Client: How does a binder grip a surface with so little to hold? This site on an archaeal dihydroneopterin aldolase is largely helical and rich in alanine and glycine, with a few larger hydrophobic and polar side chains.

The target sequence is: MTKDPTRAHFAGTDRDRAAFEAGIKLGSILHQFVGAPLTADTAGALERAIEAGTRVQPLVEAVRVRIDRGRLRTRGPYAYATVSEDLLDAEVTVRVGRARAVGVLRYVAELDYPLMYLKDITGGPAKD

The starting 70-residue minibinder is: SEEEMMRELIRLGDELAARNAKFREFFEALKENGFTPREFSSAVANFLRSNRGLTEEEEAIKAKIMKLLQ

The two are predicted to dock like this:
Amino acid sequence: MTKDPTRAHFAGTDRDRAAFEAGIKLGSILHQFVGAPLTADTAGALERAIEAGTRVQPLVEAVRVRIDRGRLRTRGPYAYATVSEDLLDAEVTVRVGRARAVGVLRYVAELDYPLMYLKDITGGPAKD
Amino acid sequence: SEEEMMRELIRLGDELAARNAKFREFFEALKENGFTPREFSSAVANFLRSNRGLTEEEEAIKAKIMKLLQ
């Protein structure tokens, strides 16, 4: 049996999969945590929980999550909120074979939009 | 009850955290948040479903947790 029994289901190259998986990991962070309670006092613990939970997922090489304290404080006099896409800055590195992809979730002020994109993709065959 | 489920989840989670450093980092950080029981248990289940490389003893504790959360 191969070390990755799911490989037969994936079309394309390791680079294609790395890009896809980086996006899936970012989506998983949002799916699990958006809507969760958030205060300035709990933001650090939440960052650590998201990072620890994501780091154990298959193919994840690295993850960094930061909650925008500045935007959190503008939500009201009590600094209480729920997790939303525009409060999270996340960077996830995925490795598939020799391919590596870095996916980013970042609020882009110029667009007023929490953008998910590939910051970098390297290694592995570009076409298979 | 939900209160009984949460007490048992904490007990089993602490047992696993004592044995597994990756789970401990996650579980202790998760406990510092104000999650509802549903949010908390969902996050624990998702972590355990994703985590690999557990020892046989750790797998036994995971199995108890997953059964509890059914």
């Amino acid at each position: 049996m191969t070390k990755d029994p799911t490989r037969a289901h994936f079309a394309g190259t390791d680079r294609d999969r790395a890009a896809f998986e980086a996006g899936i990991k970012l989506g998983s962070i949002l799916h699990q945590f958006v809507g969760a309670p958030l205060t300035a006092d709990t933001a650090g613990a939440l960052e650590r929980a998201i990072e620890a939970g994501t780091r154990v997922q298959p193919l994840v090489e690295a993850v960094r999550v930061r909650i925008d304290r500045g935007r959190l404080r503008t939500r009201g006099p009590y600094a209480y909120a729920t997790v939303s896409e525009d409060l999270l800055d996340a960077e996830v590195t995925v490795r598939v074979g020799r391919a590596r992809a870095v996916g980013v979730l970042r609020y882009v002020a110029e667009l007023d939009y929490p953008l998910m994109y590939l910051k970098d993709i390297t290694g592995g065959p570009a076409k298979d | 009850s939900e209160e009984e489920m949460m007490r048992e989840l904490i007990r089993l989670g602490d047992e696993l955290a004592a044995r597994n450093a990756k789970f401990r980092e996650f579980f202790e950080a998760l406990k510092e948040n104000g999650f509802t029981p549903r949010e908390f248990s969902s996050a624990v289940a998702n972590f355990l479903r994703s985590n690999r490389g557990l020892t046989e003893e750790e797998e036994a504790i995971k199995a108890k947790i997953m059964k509890l959360l059914q």

Consultant: Small side chains let a partner come close, so shape matters. The binder's second helix lies along target Ala45, Ala49, Ala52 and Gly53, pairing glutamates with Arg48 and Arg55. The following loop meets a hydrophobic patch around target Phe33, and the third helix reaches target Gln32, Val56 and Gln57. All structures and changes in binding here are computed, not measured.

Client: Is the first trial, E32K, likely to improve, impair or maintain binding?

Consultant: It is predicted to impair it greatly. Binder Glu32, in helix 2, rests against target Ala45 and forms a salt bridge with Arg48. Lysine reverses the charge, and no reliable pose emerges, suggesting that this design depends on the pairing. The start remains the parent, meaning the best design so far.

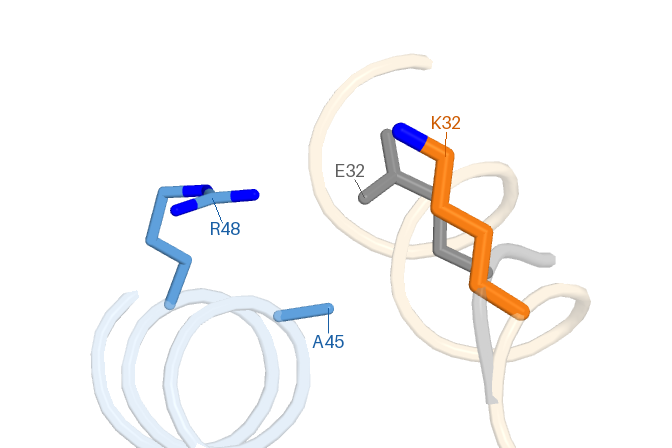
E32K is shown with the old side chain in gray, the new one in orange, and target Ala45 and Arg48 in blue. The close-ups each come from a single predicted structure, whose polar contacts are dashed; the description keeps to bonds found in a majority of the models.

Client: Do E25D and F35I together weaken the interaction?

Consultant: Yes, they are predicted to weaken it. Binder Glu25 touches target Ala52 and pairs with Arg55, while the binder's loop residue Phe35 covers target Phe33, Ala36, Pro37 and Leu46. The variant cannot be placed with confidence, and either the shorter acid or the branched isoleucine could be responsible.

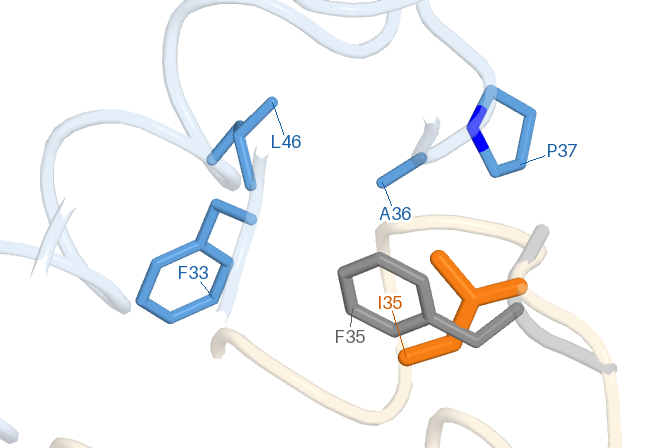
F35I is overlaid on the parent's pose beside target Phe33, Ala36, Pro37 and Leu46.

Client: Does E39Y compromise recognition of the target?

Consultant: No, predicted recognition is about the same. Binder Glu39, in helix 3, only grazes target Gly35, Ala36 and Pro37. Tyrosine settles against Ala36, but that brings no clear benefit here, and the parent stays.

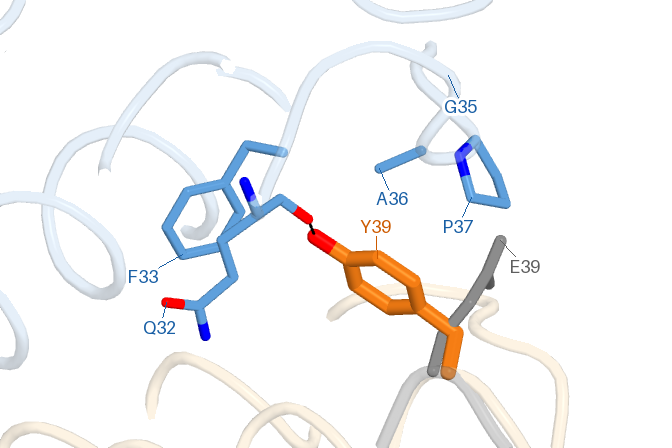
E39Y is shown with target Gly35, Ala36 and Pro37.

Client: Is F35W an improvement over the parent?

Consultant: No, it is a predicted step backward, with no dependable pose. Tryptophan keeps binder position 35 aromatic, but its double ring may be too bulky for the patch between target Phe33 and Leu46.

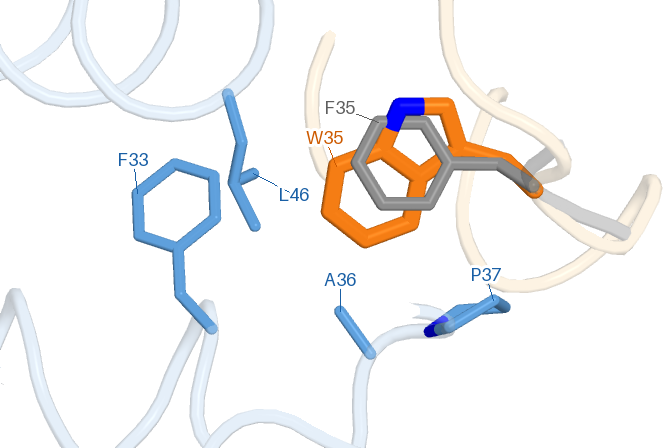
F35W is shown with target Phe33, Ala36, Pro37 and Leu46.

Client: What is your estimate for L30F?

Consultant: It is expected to impair binding severely. Binder Leu30, in helix 2, just brushes target Ala49, and with phenylalanine the complex becomes uncertain. A light contact apparently need not mean there is room for a ring.

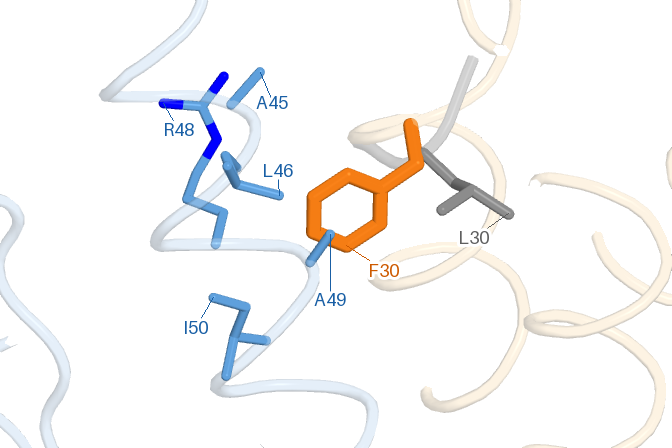
L30F is overlaid on the parent's pose near target Leu46, Ala49 and Ile50.

Client: Does N46L weaken the interaction?

Consultant: Yes, the modelled interaction weakens. Binder Asn46, in helix 3, hydrogen-bonds to target Gln32. Leucine is similar in size but lacks the amide, a plausible cause, though there is no trustworthy pose to inspect.

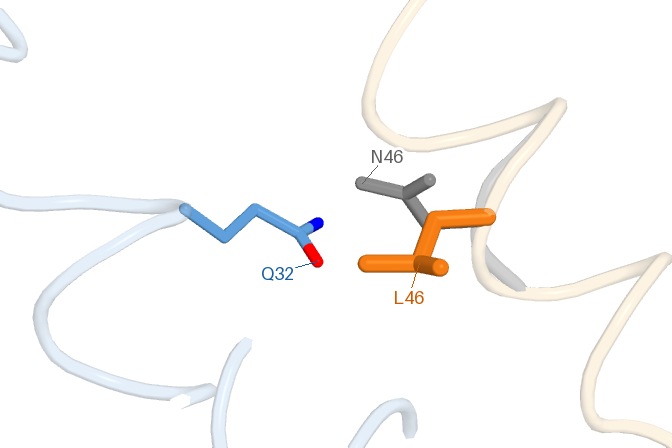
N46L is overlaid on the parent's pose beside target Gln32.

Client: Does N33A compromise recognition?

Consultant: No, predicted recognition improves greatly, and this variant becomes the parent. Binder Ala33, in helix 2, sits against target Ala45 and Leu46, as the asparagine does. A methyl group probably suits that nonpolar surface better than an amide that must shed water, and alanine also favors a helix. Elsewhere, binder Glu39 gains contact with target Ala36, while binder Glu32 leaves target Ala45.

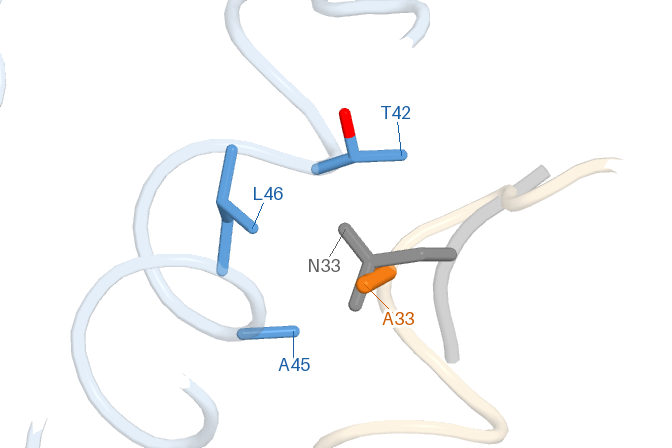
N33A is shown with target Thr42, Ala45 and Leu46.

Client: Is E32W an improvement over this parent?

Consultant: No, it is computed to be a large step backward, with no convincing placement. Tryptophan cannot reproduce the salt bridge from binder Glu32 to target Arg48, which this parent may still need, and its bulk could add to the cost.

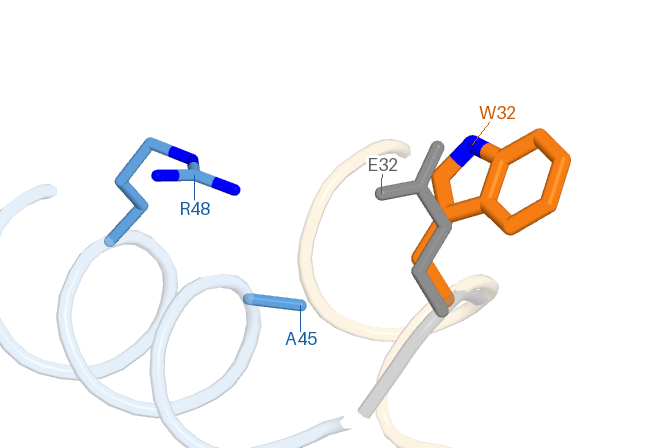
E32W is shown with target Ala45 and Arg48.

Client: Would F47I improve, impair or maintain binding?

Consultant: The prediction is a severe impairment. Binder Phe47, in helix 3, covers target Gly53 and Val56. Isoleucine keeps Gly53 and adds a backbone hydrogen bond with target Gln57, but loses Val56, which binder Phe23 picks up. Binder Glu25, Ala33 and Glu39 also lose packing. Branching close to the backbone may unsettle how the helices sit.

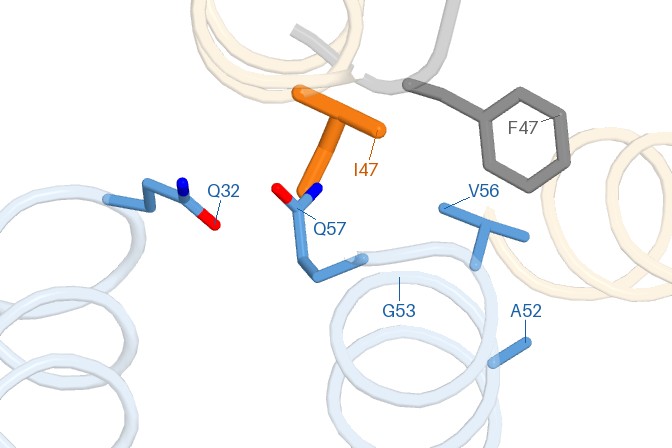
F47I is shown with target Gly53, Val56 and Gln57.

Client: Does A33L weaken the interaction?

Consultant: Yes, the predicted interaction is weaker. Leucine still meets target Ala45 and Leu46, and binder Leu30 and Ala43 now reach target Phe33. However, binder Phe35 loses target Leu46, binder Glu39 loses target Ala36, and the hydrogen bond from binder Asn46 to target Gln32 disappears. The larger side chain seems to shift an interface that fits better around alanine.

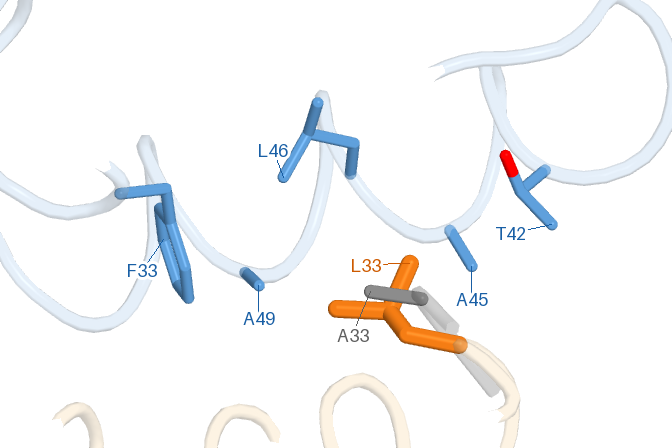
A33L is shown with target Phe33, Ala45 and Leu46.

Client: Do E32S and F35W together compromise recognition?

Consultant: Yes, recognition is predicted to suffer badly, and the pose is uncertain. Serine removes the charge that pairs with target Arg48, while tryptophan enlarges the loop residue facing target Phe33, Ala36 and Leu46. F35W alone is unfavorable in the starting design, but this trial cannot divide the blame.

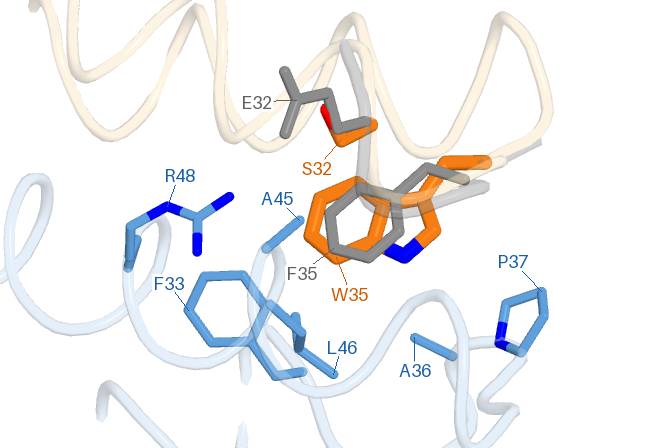
F35W and E32S are overlaid on the parent's pose near target Phe33, Leu46 and Arg48.

Client: Is E39Y with S50N an improvement over the parent?

Consultant: Yes, a predicted improvement, and both substitutions carry forward. Where binder Glu39 rests only on target Ala36, Tyr39 lies against Gly35 and Ala36 and hydrogen-bonds to the backbone of Val34 and Gly35. Binder Asn50, in helix 3, keeps serine's contact with target Gln57. Binder Asn46 gains packing against target Gln32, while binder Lys22 loses target Val56. A ring bearing a hydroxyl plausibly suits a loop with accessible backbone, but E39Y alone is neutral in the starting design, so neither substitution gets sole credit.

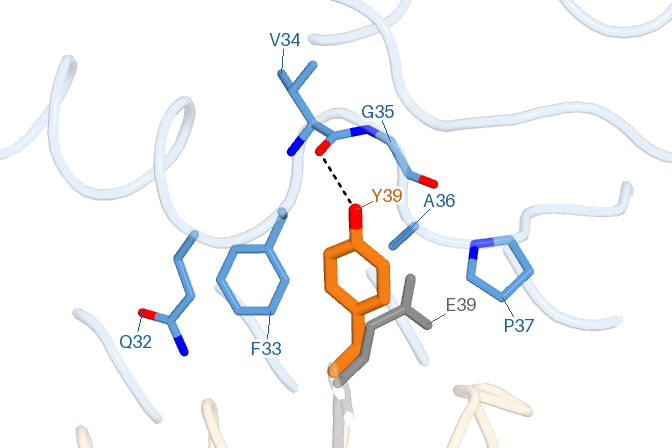
E39Y is shown with target Val34, Gly35 and Ala36.

Client: What do you expect F35L to do to binding?

Consultant: It is predicted to improve it greatly, giving a new parent. Binder Phe35 presses on target Phe33, Ala36 and Leu46, whereas leucine only skims these and Pro37. The gains appear elsewhere: binder Tyr39 reaches target Phe33, binder Leu30 meets target Ala49, and binder Lys22 regains target Val56. I infer that a smaller loop residue lets its neighbors settle closer.

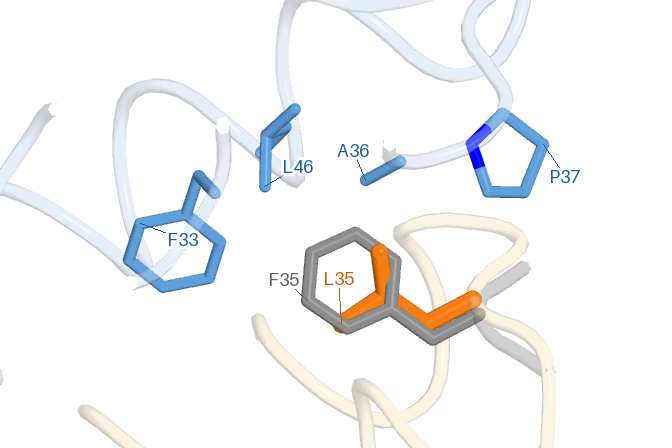
F35L is shown with target Phe33, Ala36, Pro37 and Leu46.

Client: Does L35I weaken the interaction?

Consultant: Yes, the modelled interaction weakens sharply. Isoleucine makes firmer contact with target Leu46, but binder Tyr39 loses target Phe33 and its hydrogen bonds to the backbone of Val34 and Ala36. These side chains are isomers, so the likely problem is shape, with isoleucine's earlier branch disturbing the nearby tyrosine.

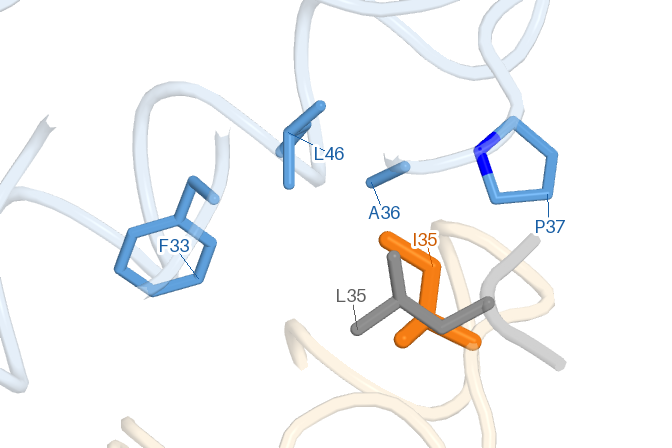
L35I is shown with target Phe33, Ala36, Pro37 and Leu46.

Client: Does L30W compromise recognition?

Consultant: Yes, predicted recognition is heavily compromised. Tryptophan keeps leucine's contact with target Ala49 and adds Phe33, but binder Tyr39 and Ala43 both lose that same ring, and binder Lys22 leaves target Val56. As with L30F, an aromatic side chain appears too large here.

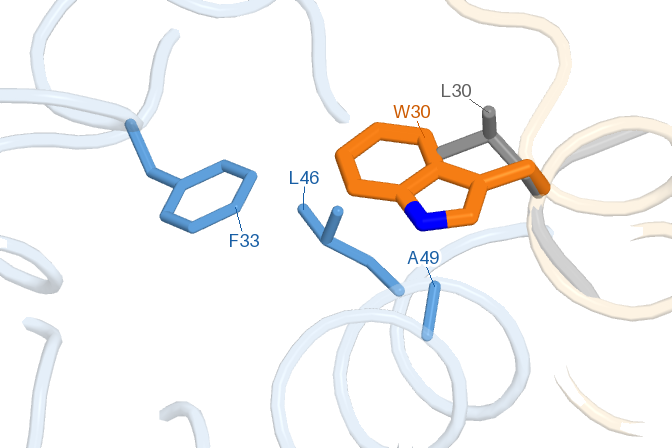
L30W is shown with target Phe33, Leu46 and Ala49.

Client: Is F26I an improvement over the parent?

Consultant: No, it is predicted to be a major setback, with no reliable pose. Binder Phe26, in helix 2, lies over target Ala52 and Gly53. A flat ring can cover the backbone that glycine leaves open, which isoleucine probably cannot match.

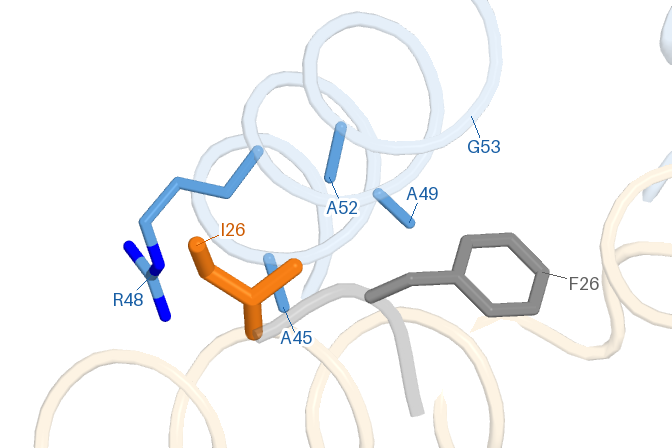
F26I is overlaid on the parent's pose near target Ala49, Ala52 and Gly53.

Client: Is N50M likely to improve, impair or maintain binding?

Consultant: It is expected to maintain it, and the parent stays. Methionine keeps asparagine's contact with target Gln57 and extends to Pro58, while binder Phe26 trades target Ala52 for Ala49. The extra reach brings no evident advantage.

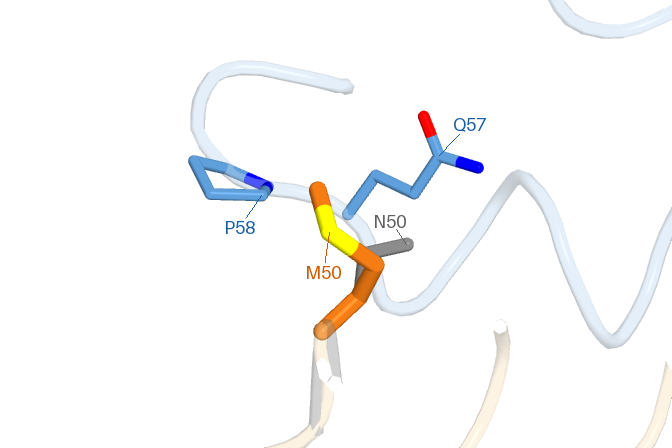
N50M is shown with target Gln57 and Pro58.

Client: Does F47L weaken the interaction?

Consultant: No, the predicted interaction is essentially unaffected, and Phe47 stays in the parent. Like isoleucine, leucine keeps target Gly53, loses Val56 and makes a backbone hydrogen bond with Gln57. Binder Glu25 switches from target Arg55 to Arg48, binder Tyr39 loses its bond to target Ala36, and binder Asn50 leaves target Gln57. Losing Val56 therefore seems insufficient to explain F47I. Branching fits better, although the parents differ.

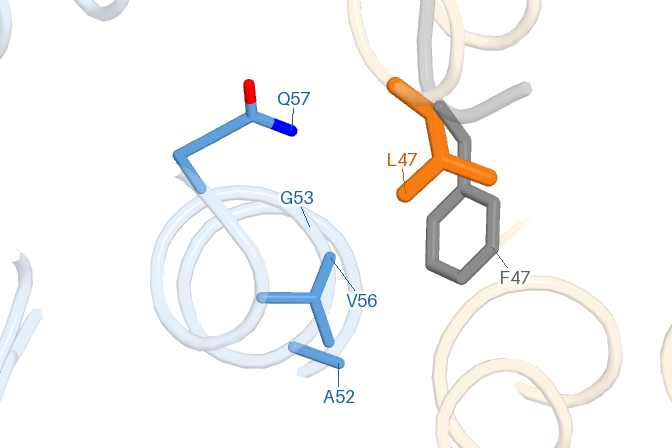
F47L is shown with target Gly53, Val56 and Gln57.

Client: Does E32K compromise recognition in the current parent?

Consultant: No, predicted recognition is about the same, and the substitution is not kept. The salt bridge to target Arg48 goes, and lysine merely grazes target Thr42 and Ala45. These contacts do not explain why a substitution so costly at the start is tolerated here. Perhaps a better fit elsewhere makes the bridge dispensable.

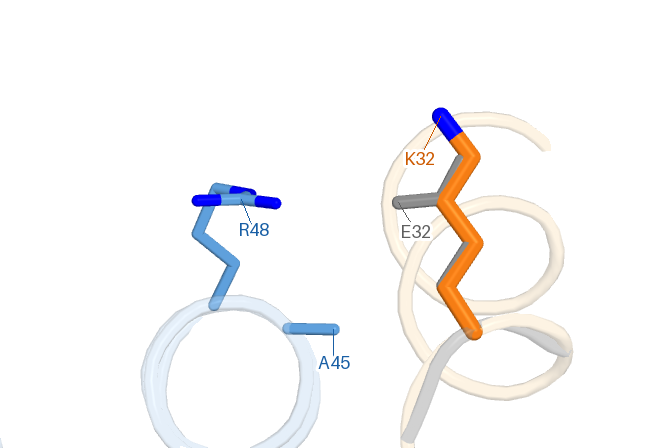
E32K is shown with target Ala45 and Arg48.

Client: Which design ranks best overall?

Consultant: The one carrying N33A, F35L, E39Y and S50N. It is predicted to bind far better than the start, and its interface is modelled with confidence.

Its sequence is: SEEEMMRELIRLGDELAARNAKFREFFEALKEAGLTPRYFSSAVANFLRNNRGLTEEEEAIKAKIMKLLQ

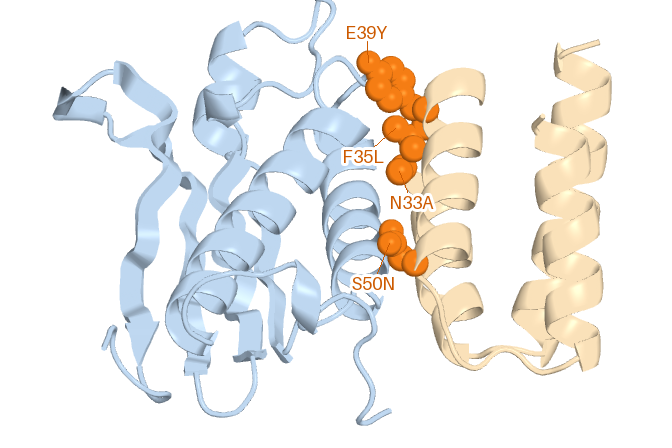
The final complex shows the target in pale blue and the binder in pale orange, with side chains that differ from the start as orange spheres.

Client: So what does this target want from a binder?

Consultant: The predictions favor a close fit to the alanine-rich target helix. That means a small nonpolar binder residue at 33 against target Ala45 and Leu46, leucine at 30 against target Ala49, and phenylalanine at 26 over target Ala52 and Gly53. Binder position 47 accepts phenylalanine or leucine beside that glycine.

At the target loop, they favor a lightly touching binder Leu35 alongside Tyr39, which lies against target Phe33 and hydrogen-bonds to the backbone from Val34 to Ala36. On the binder's polar rim, Asn46 is preferred to leucine, and position 50 takes asparagine or methionine. Binder Glu25 and Glu32 are reasonable partners for target Arg55 and Arg48, though Glu25 is never changed alone and the need for Glu32 depends on the parent.

In the binder, the predictions argue against isoleucine at 26, 35 or 47, aromatic rings at 30, tryptophan at 32 or 35, and larger residues at 33. An added contact can cost more than it offers when neighboring residues lose theirs.